The starting design is a nanobody against a thiol-disulfide oxidoreductase from an unclassified Bdellovibrionales bacterium. Every structure and binding change here is a computational prediction, not a measurement.

Target, possibly one domain of the protein: MDKLTILYDGKCFMCENRVRHFLKLDKANVLTGQDYTQAEFDVSVYHLKMSDVDKYMHSIDSQGNVYQGIDTFIEIFKRIPKYKTLSRLLKLPLIKTIAQGFYHILAVYIRPRLPKRNCSKNVCQ

Starting binder: QVQLQESGGGLVQAGGSLRLSCAASGSISDIHQAGWYRQAPGKQREFVAISFERGTNYAGSVKGRFTISRDNAKNTVYLQMNSLEPEDTAVYYCNVLADKNSYWGQGTQVTVSA

Predicted starting complex, target first:
Amino acid sequence: MDKLTILYDGKCFMCENRVRHFLKLDKANVLTGQDYTQAEFDVSVYHLKMSDVDKYMHSIDSQGNVYQGIDTFIEIFKRIPKYKTLSRLLKLPLIKTIAQGFYHILAVYIRPRLPKRNCSKNVCQ
Amino acid sequence: QVQLQESGGGLVQAGGSLRLSCAASGSISDIHQAGWYRQAPGKQREFVAISFERGTNYAGSVKGRFTISRDNAKNTVYLQMNSLEPEDTAVYYCNVLADKNSYWGQGTQVTVSA
């Protein structure tokens, strides 16, 4: 399996924990994470805009090809034996279309209305 | 563990060439990508060039003038800079993304005189 870099929000505990989970399961050592919120990082290195990476999860393969949304999860899952069957199911056109629609609804409509997951500051009261 | 040491910077006249080197200690076989960034005085650090395992990408301002390459036998990443211009003056940093970690070098100064 070729290497894959996962772009994640390092200021989001849930996002970082999700990526860390994938990295722990990566026994072949082909996954790595890049925190796109680091001051020294420039997302344009992948021909991306910050507005894009904040909306959907992105990943980059060993050729520099960019994946986003459900395609990122397909690429992650096919590199992890535990999730390999799920990656095959998500590649099916009908299932992929439904998953993309559900992911878009979560990203645009549900996620902004969720209680703040980082309410450790308690400012969101 | 990866430690990075940059070299090859200096003063050069406009139109000249420099070759930057970034030597990585430790295992380079775990490198997902390696690249060069630069920071001019008073500006934010910006992307210059990146080498994936099987591809490269360049900032528009340096495309055609700069070439990134790797020598895995020496664990070294190079940046060949041709047709240098005064606006290329900056501190150049090596960055390596390897084995779940991002590593940065200390930087090397490049100064291009008119």

Numbering is sequential along each chain, not an antibody scheme. The binder's CDR2 lies against the target's Val45 to His47 and Ile60 to Gly64, with Phe52 touching both stretches and Glu53 pairing with target Lys3. CDR1 reaches target Lys3, Leu31, Thr32 and Tyr46, while CDR3 meets Thr5 and residues from Asp26 to Thr32. Framework residues Phe47 and Trp104 cover target Glu40, Asp42 and Val45. Each step edits the incumbent, the best design so far, and is compared with it.

## Step 1: Asp30

Predicted binding improves with asparagine in place of Asp30 in CDR1. The aspartate only grazes target Lys3 and Asn29, whereas asparagine hydrogen-bonds to Lys3 and the Asn29 backbone. An amide can donate as well as accept hydrogen bonds, which probably suits this spot. The edit is kept.

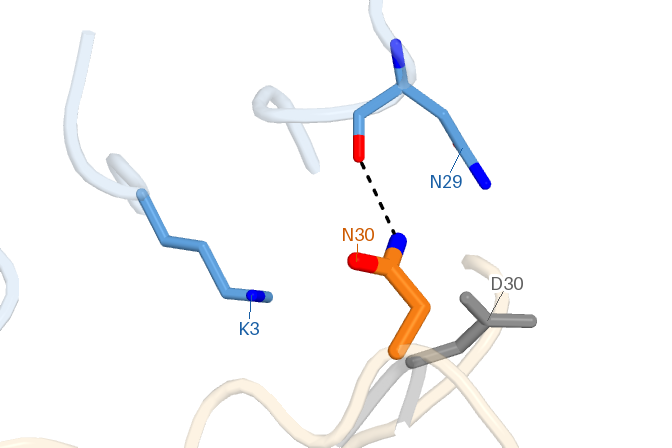
Asparagine in place of Asp30 near target Lys3 and Asn29, with the old side chain gray, the new one orange and target residues blue. Only one of the repeated predictions is pictured each time, with dashes for its possible hydrogen bonds; a bond that most other predictions lack is treated as absent in the text.

## Step 2: Ile50, Phe52 and Arg54

CDR2 takes valine in place of Ile50, tryptophan in place of Phe52 and lysine in place of Arg54, and predicted affinity holds steady. Valine still touches target Val45, and tryptophan keeps the phenylalanine's contacts except Gln63. Lysine preserves the backbone hydrogen bond to target Ser62 but drops the other bond to it and the Asp2 salt bridge. These losses appear tolerable, but the incumbent stays.

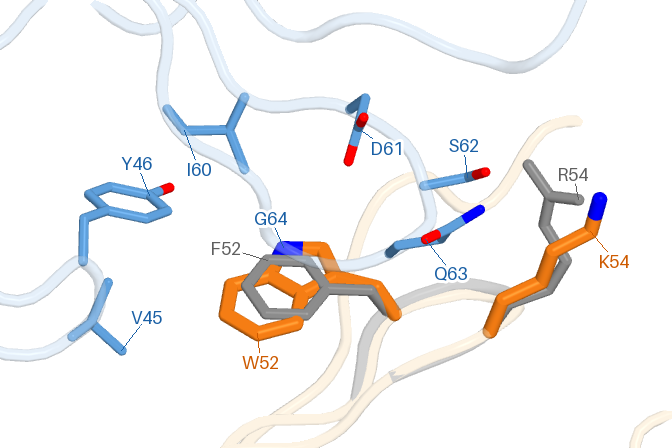
Tryptophan in place of Phe52 and lysine in place of Arg54, with target Val45, Tyr46 and Ile60 to Gly64.

## Step 3: Ser29 and Ile50

The computed verdict on tyrosine in place of Ser29 and tryptophan in place of Ile50 is much worse binding. Ser29 in CDR1 has no lasting target contact, while Ile50 rests against target Val45. Both edits add bulk, but the variant cannot be placed reliably, so contacts cannot say which is responsible. Both are dropped.

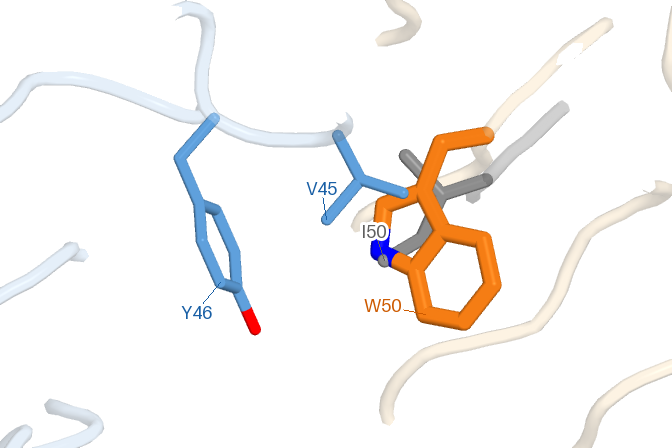
Tryptophan in place of Ile50, with target Val45 and Tyr46.

## Step 4: Phe52

Histidine in place of Phe52 strongly disfavors modelled binding. The phenylalanine sits among target Tyr46, Ile60 and Ser62 to Gly64, and with histidine no dependable arrangement emerges. Since tryptophan was tolerated in step 2, the site seems to need a large, mostly nonpolar ring. Phe52 stays.

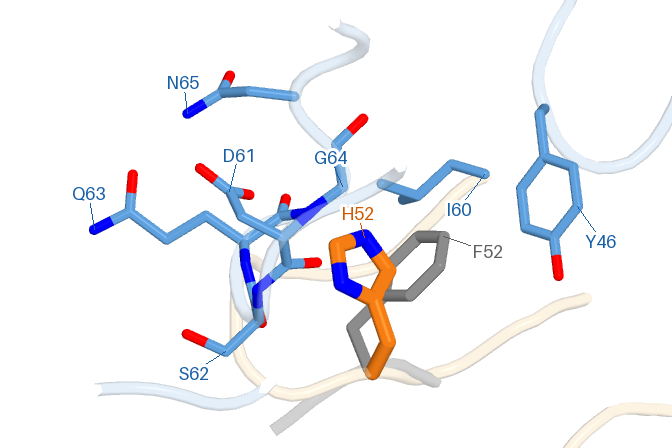
Histidine in place of Phe52, overlaid on the incumbent's pose, with target Tyr46 and Ile60 to Asn65.

## Step 5: Gln33

Predicted binding deteriorates sharply with arginine in place of Gln33 in CDR1. The glutamine lies against target Tyr46 and hydrogen-bonds to it, while the variant has no convincing binding mode. Arginine may be too long, or its positive charge unwelcome. The edit is discarded.

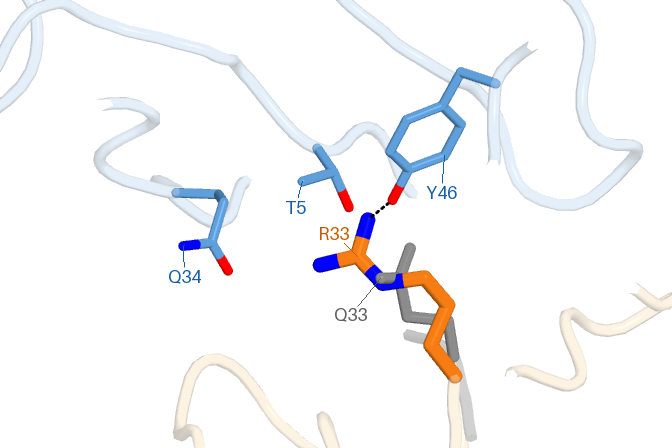
Arginine in place of Gln33, with target Thr5, Gln34 and Tyr46.

## Step 6: Lys100

With arginine in place of Lys100 in CDR3, computed affinity stays level. Both residues form a salt bridge with target Asp26 and hydrogen bonds to Asn29 and the Leu31 backbone. Arginine adds bonds to the Leu23 and Asp26 backbones and touches Leu23 and Thr32, yet these extras bring no clear gain. Lysine remains.

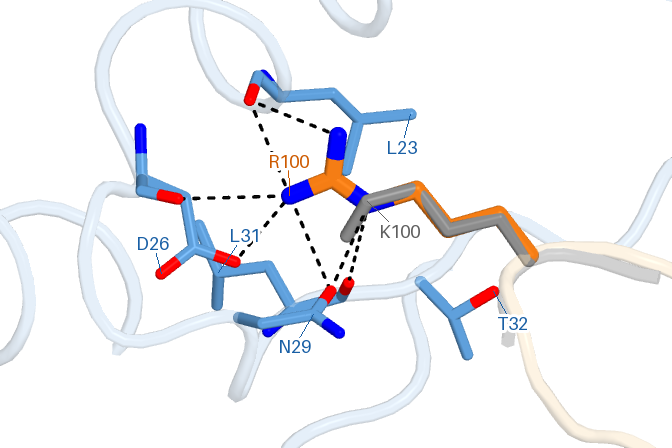
Arginine in place of Lys100, with target Leu23, Asp26, Asn29, Leu31 and Thr32.

## Step 7: Ile31 and Asp99

For proline in place of Ile31 and tyrosine in place of Asp99, the predicted verdict is weaker binding. Position 31 skims target Lys3 either way. Tyr99 leans on target Asn29, which the aspartate only brushes, and bonds to Thr32 through its backbone. Binder Asn30 and Gln33 gain bonds to target Lys3 and Thr5, but Asn30 loses its bond to the Asn29 backbone. Proline may distort CDR1, though the edits are not tested separately. Neither is kept.

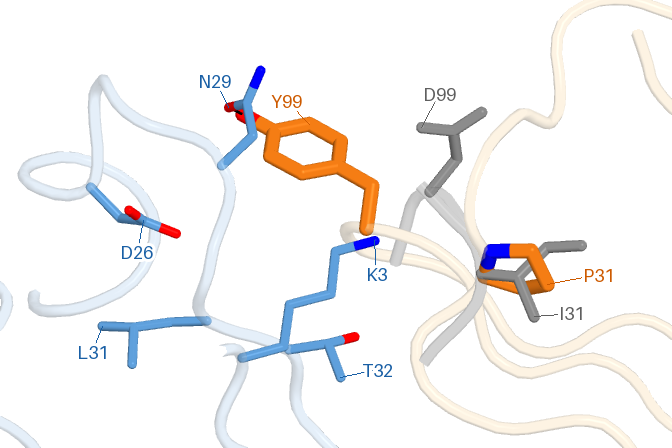
Tyrosine in place of Asp99 and proline in place of Ile31, with target Lys3, Asp26, Asn29, Leu31 and Thr32.

## Step 8: Gln33 and Ser102

Glutamate in place of Gln33, together with asparagine in place of Ser102, favors binding in the model. Glu33 retains the glutamine's hold on target Tyr46 and also touches and hydrogen-bonds to Thr5, plausibly because a carboxylate accepts bonds well from both hydroxyls. Asn102 in CDR3 just reaches target Gln34, where serine had no stable contact. The credit cannot be divided, and both edits join the incumbent.

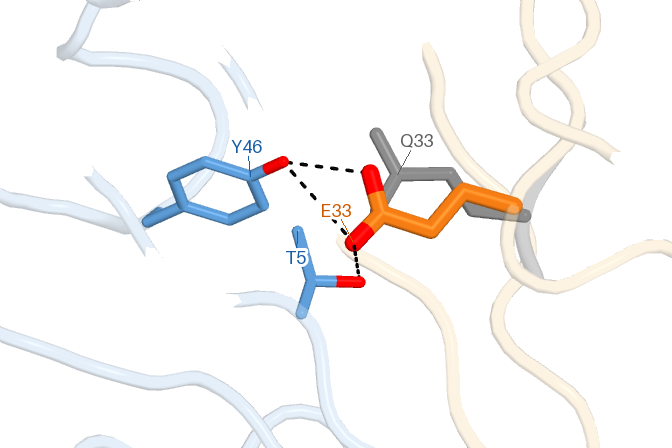
Glutamate in place of Gln33, with target Thr5 and Tyr46.

## Step 9: Lys100

Predicted binding remains comparable with arginine in place of Lys100 in this new background. Arginine keeps the contacts with target Leu23, Asp26 and Asn29, trading a hydrogen bond to the Leu31 backbone for one to the Leu23 backbone. Binder Glu33 and Glu53 fit less closely against target Thr5 and Lys3. The two basic residues look interchangeable, and lysine stays.

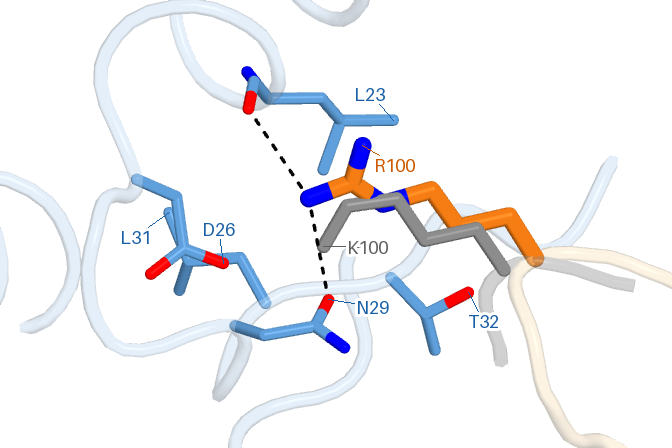
Arginine in place of Lys100, with target Leu23, Asp26, Asn29, Leu31 and Thr32.

## Step 10: Glu33 and Glu53

The binder takes valine in place of Glu33 and threonine in place of Glu53, and its expected affinity falls steeply. No trustworthy complex is predicted. Valine cannot make Glu33's hydrogen bonds to target Thr5 and Tyr46, and threonine cannot make Glu53's salt bridge to Lys3. Either loss could matter, and both glutamates stay.

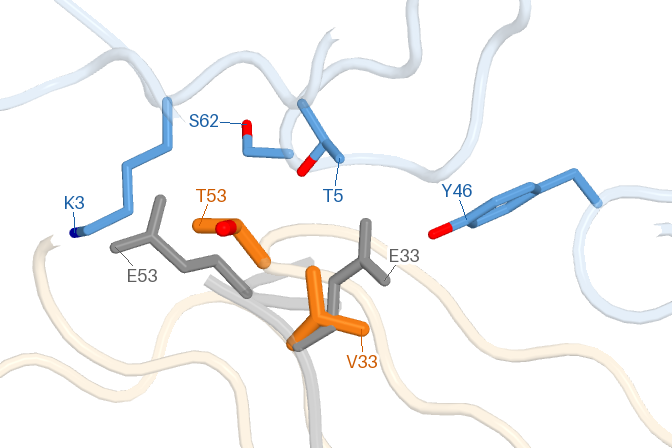
Threonine in place of Glu53 and valine in place of Glu33, overlaid on the incumbent's pose, with target Lys3, Thr5, Tyr46 and Ser62.

## Step 11: Ile50

The modelled verdict on tryptophan in place of Ile50, now alone, is improved binding. Like isoleucine, it rests on target Val45. Binder Tyr37 now touches target Asp42 and bonds to its backbone, and Asn30 gains a bond to Lys3, so the larger ring may seat the whole interface better. This casts suspicion on Tyr29 in step 3, although the background has also changed. Trp50 is kept.

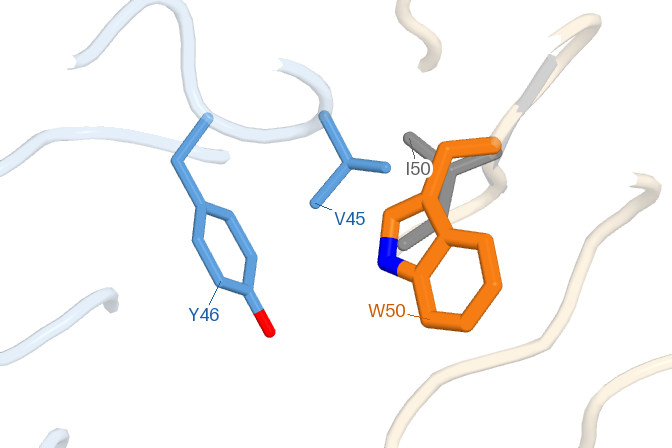
Tryptophan in place of Ile50, with target Val45 and Tyr46.

## Step 12: Asn30 and Arg54

Combining glycine in place of Asn30 with glutamate in place of Arg54 disfavors predicted binding. Glycine gives up the hydrogen bonds to target Lys3 and Asn29. Glu54 keeps the backbone bond to target Ser62 and adds a bond to Gln63, but puts a negative charge where arginine paired with Asp2. Lost CDR1 bonds and charge repulsion are both plausible causes. The incumbent stands.

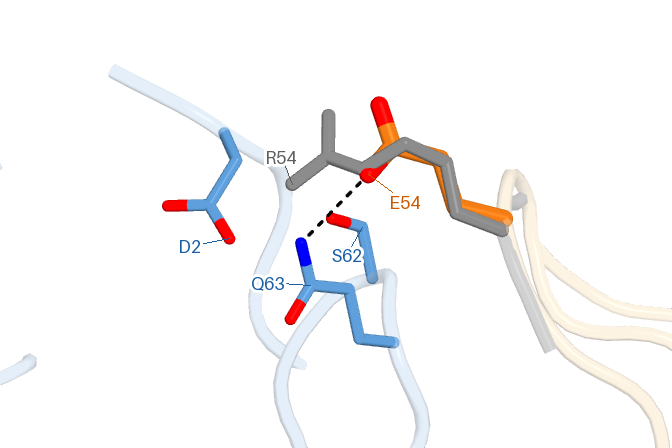
Glutamate in place of Arg54, with target Asp2, Ser62 and Gln63.

## Step 13: Ala34, Arg54 and Thr56

Computed binding improves with methionine in place of Ala34, lysine in place of Arg54 and alanine in place of Thr56. Positions 34 and 56 have no persistent target contact before or after. Lys54 holds target Ser62 and Gln63 but loses the Asp2 salt bridge. Binder Lys100 gains a backbone bond to target Thr32 while releasing Asp26 and Leu31, and Asn57 loses its bond to His47. The contacts do not explain the gain. All three edits are carried forward.

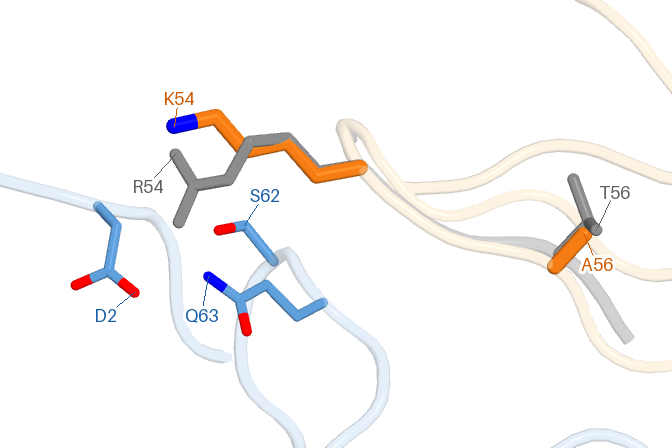
Lysine in place of Arg54 and alanine in place of Thr56, with target Asp2, Ser62 and Gln63.

## Step 14: Asn57

With arginine in place of Asn57 in CDR2, predicted affinity falls. Both touch target His47, but arginine bonds to the Tyr46 and Gly64 backbones instead of the Val45 backbone. Binder Tyr37 also loses touch with Val45, suggesting that the longer side chain loosens the fit there. Asn57 stays.

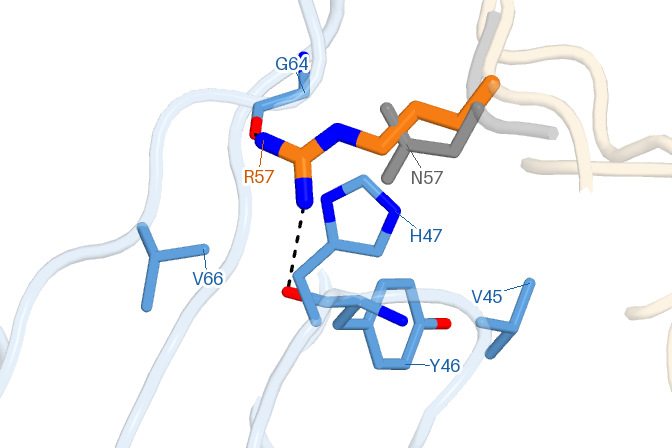
Arginine in place of Asn57, with target Val45 to His47, Gly64 and Val66.

## Step 15: Gly55

The computed verdict on aspartate in place of Gly55 is far weaker binding. The glycine lightly meets target Ser62 and Gln63, and the variant's position on the target is uncertain. This CDR2 turn may need glycine's backbone freedom, or may not tolerate an acid near target Asp61. The edit is dropped.

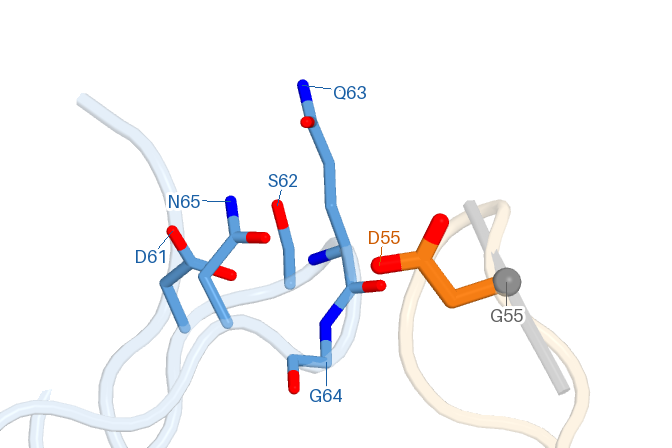
Aspartate in place of Gly55, overlaid on the incumbent's pose, with target Asp61 to Asn65.

## Step 16: Tyr58

Isoleucine in place of Tyr58 has a neutral influence on predicted binding. Both make only glancing contact with target His47, so the ring probably contributes little. The incumbent is unchanged.

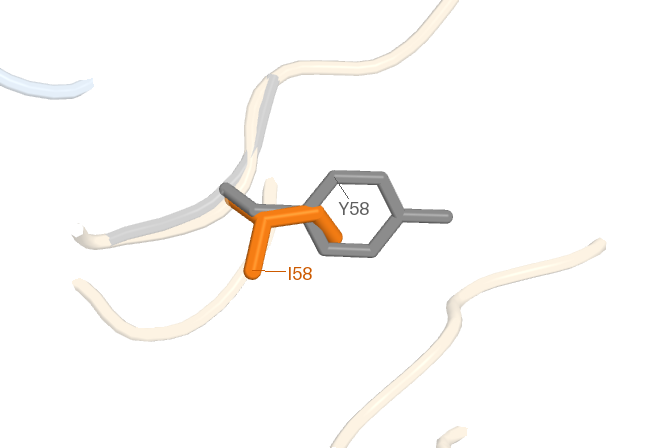
Isoleucine in place of Tyr58, with no target residue near enough to draw.

## The resulting design

The best design comes from step 13 and carries Asn30, Glu33, Met34, Trp50, Lys54, Ala56 and Asn102. It is predicted to bind far better than the start, with a confidently modelled interface.

Final binder: QVQLQESGGGLVQAGGSLRLSCAASGSISNIHEMGWYRQAPGKQREFVAWSFEKGANYAGSVKGRFTISRDNAKNTVYLQMNSLEPEDTAVYYCNVLADKNNYWGQGTQVTVSA

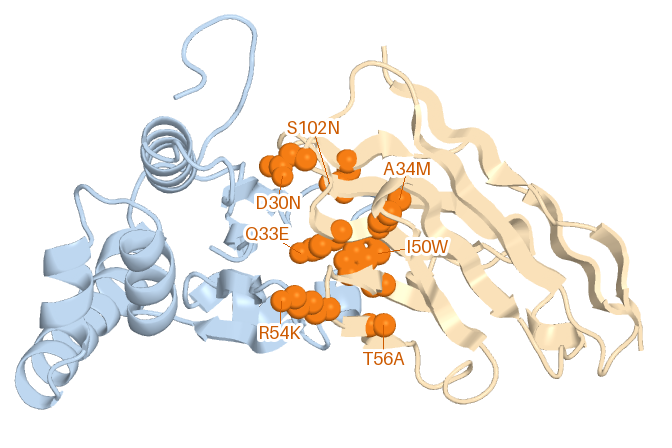
The whole final complex, with the target pale blue, the binder pale orange and side chains that differ from the start as orange spheres.

## What this target wants

The predictions favor a nonpolar center, with binder Trp50 and Phe47 over target Val45 and a large aromatic at binder position 52 between target Tyr46 and Ile60. Around it they favor well-placed polar groups: Asn30 for target Lys3 and Asn29, Glu33 for Thr5 and Tyr46, Glu53 for Lys3, and Asn57 for the Val45 backbone. Binder positions 53 and 54 hold target Ser62 through their backbones. Lysine or arginine serves at 54 and 100, and the salt bridges there appear dispensable.

The predictions disfavor histidine at binder position 52, arginine at 33 or 57, and aspartate in place of Gly55. Replacing both Glu33 and Glu53 with short neutral residues also fares badly. Tyr29, Gly30, Pro31, Glu54 and Tyr99 are suspect, though each was tried only alongside another edit. Extra contacts alone do not assure a predicted gain.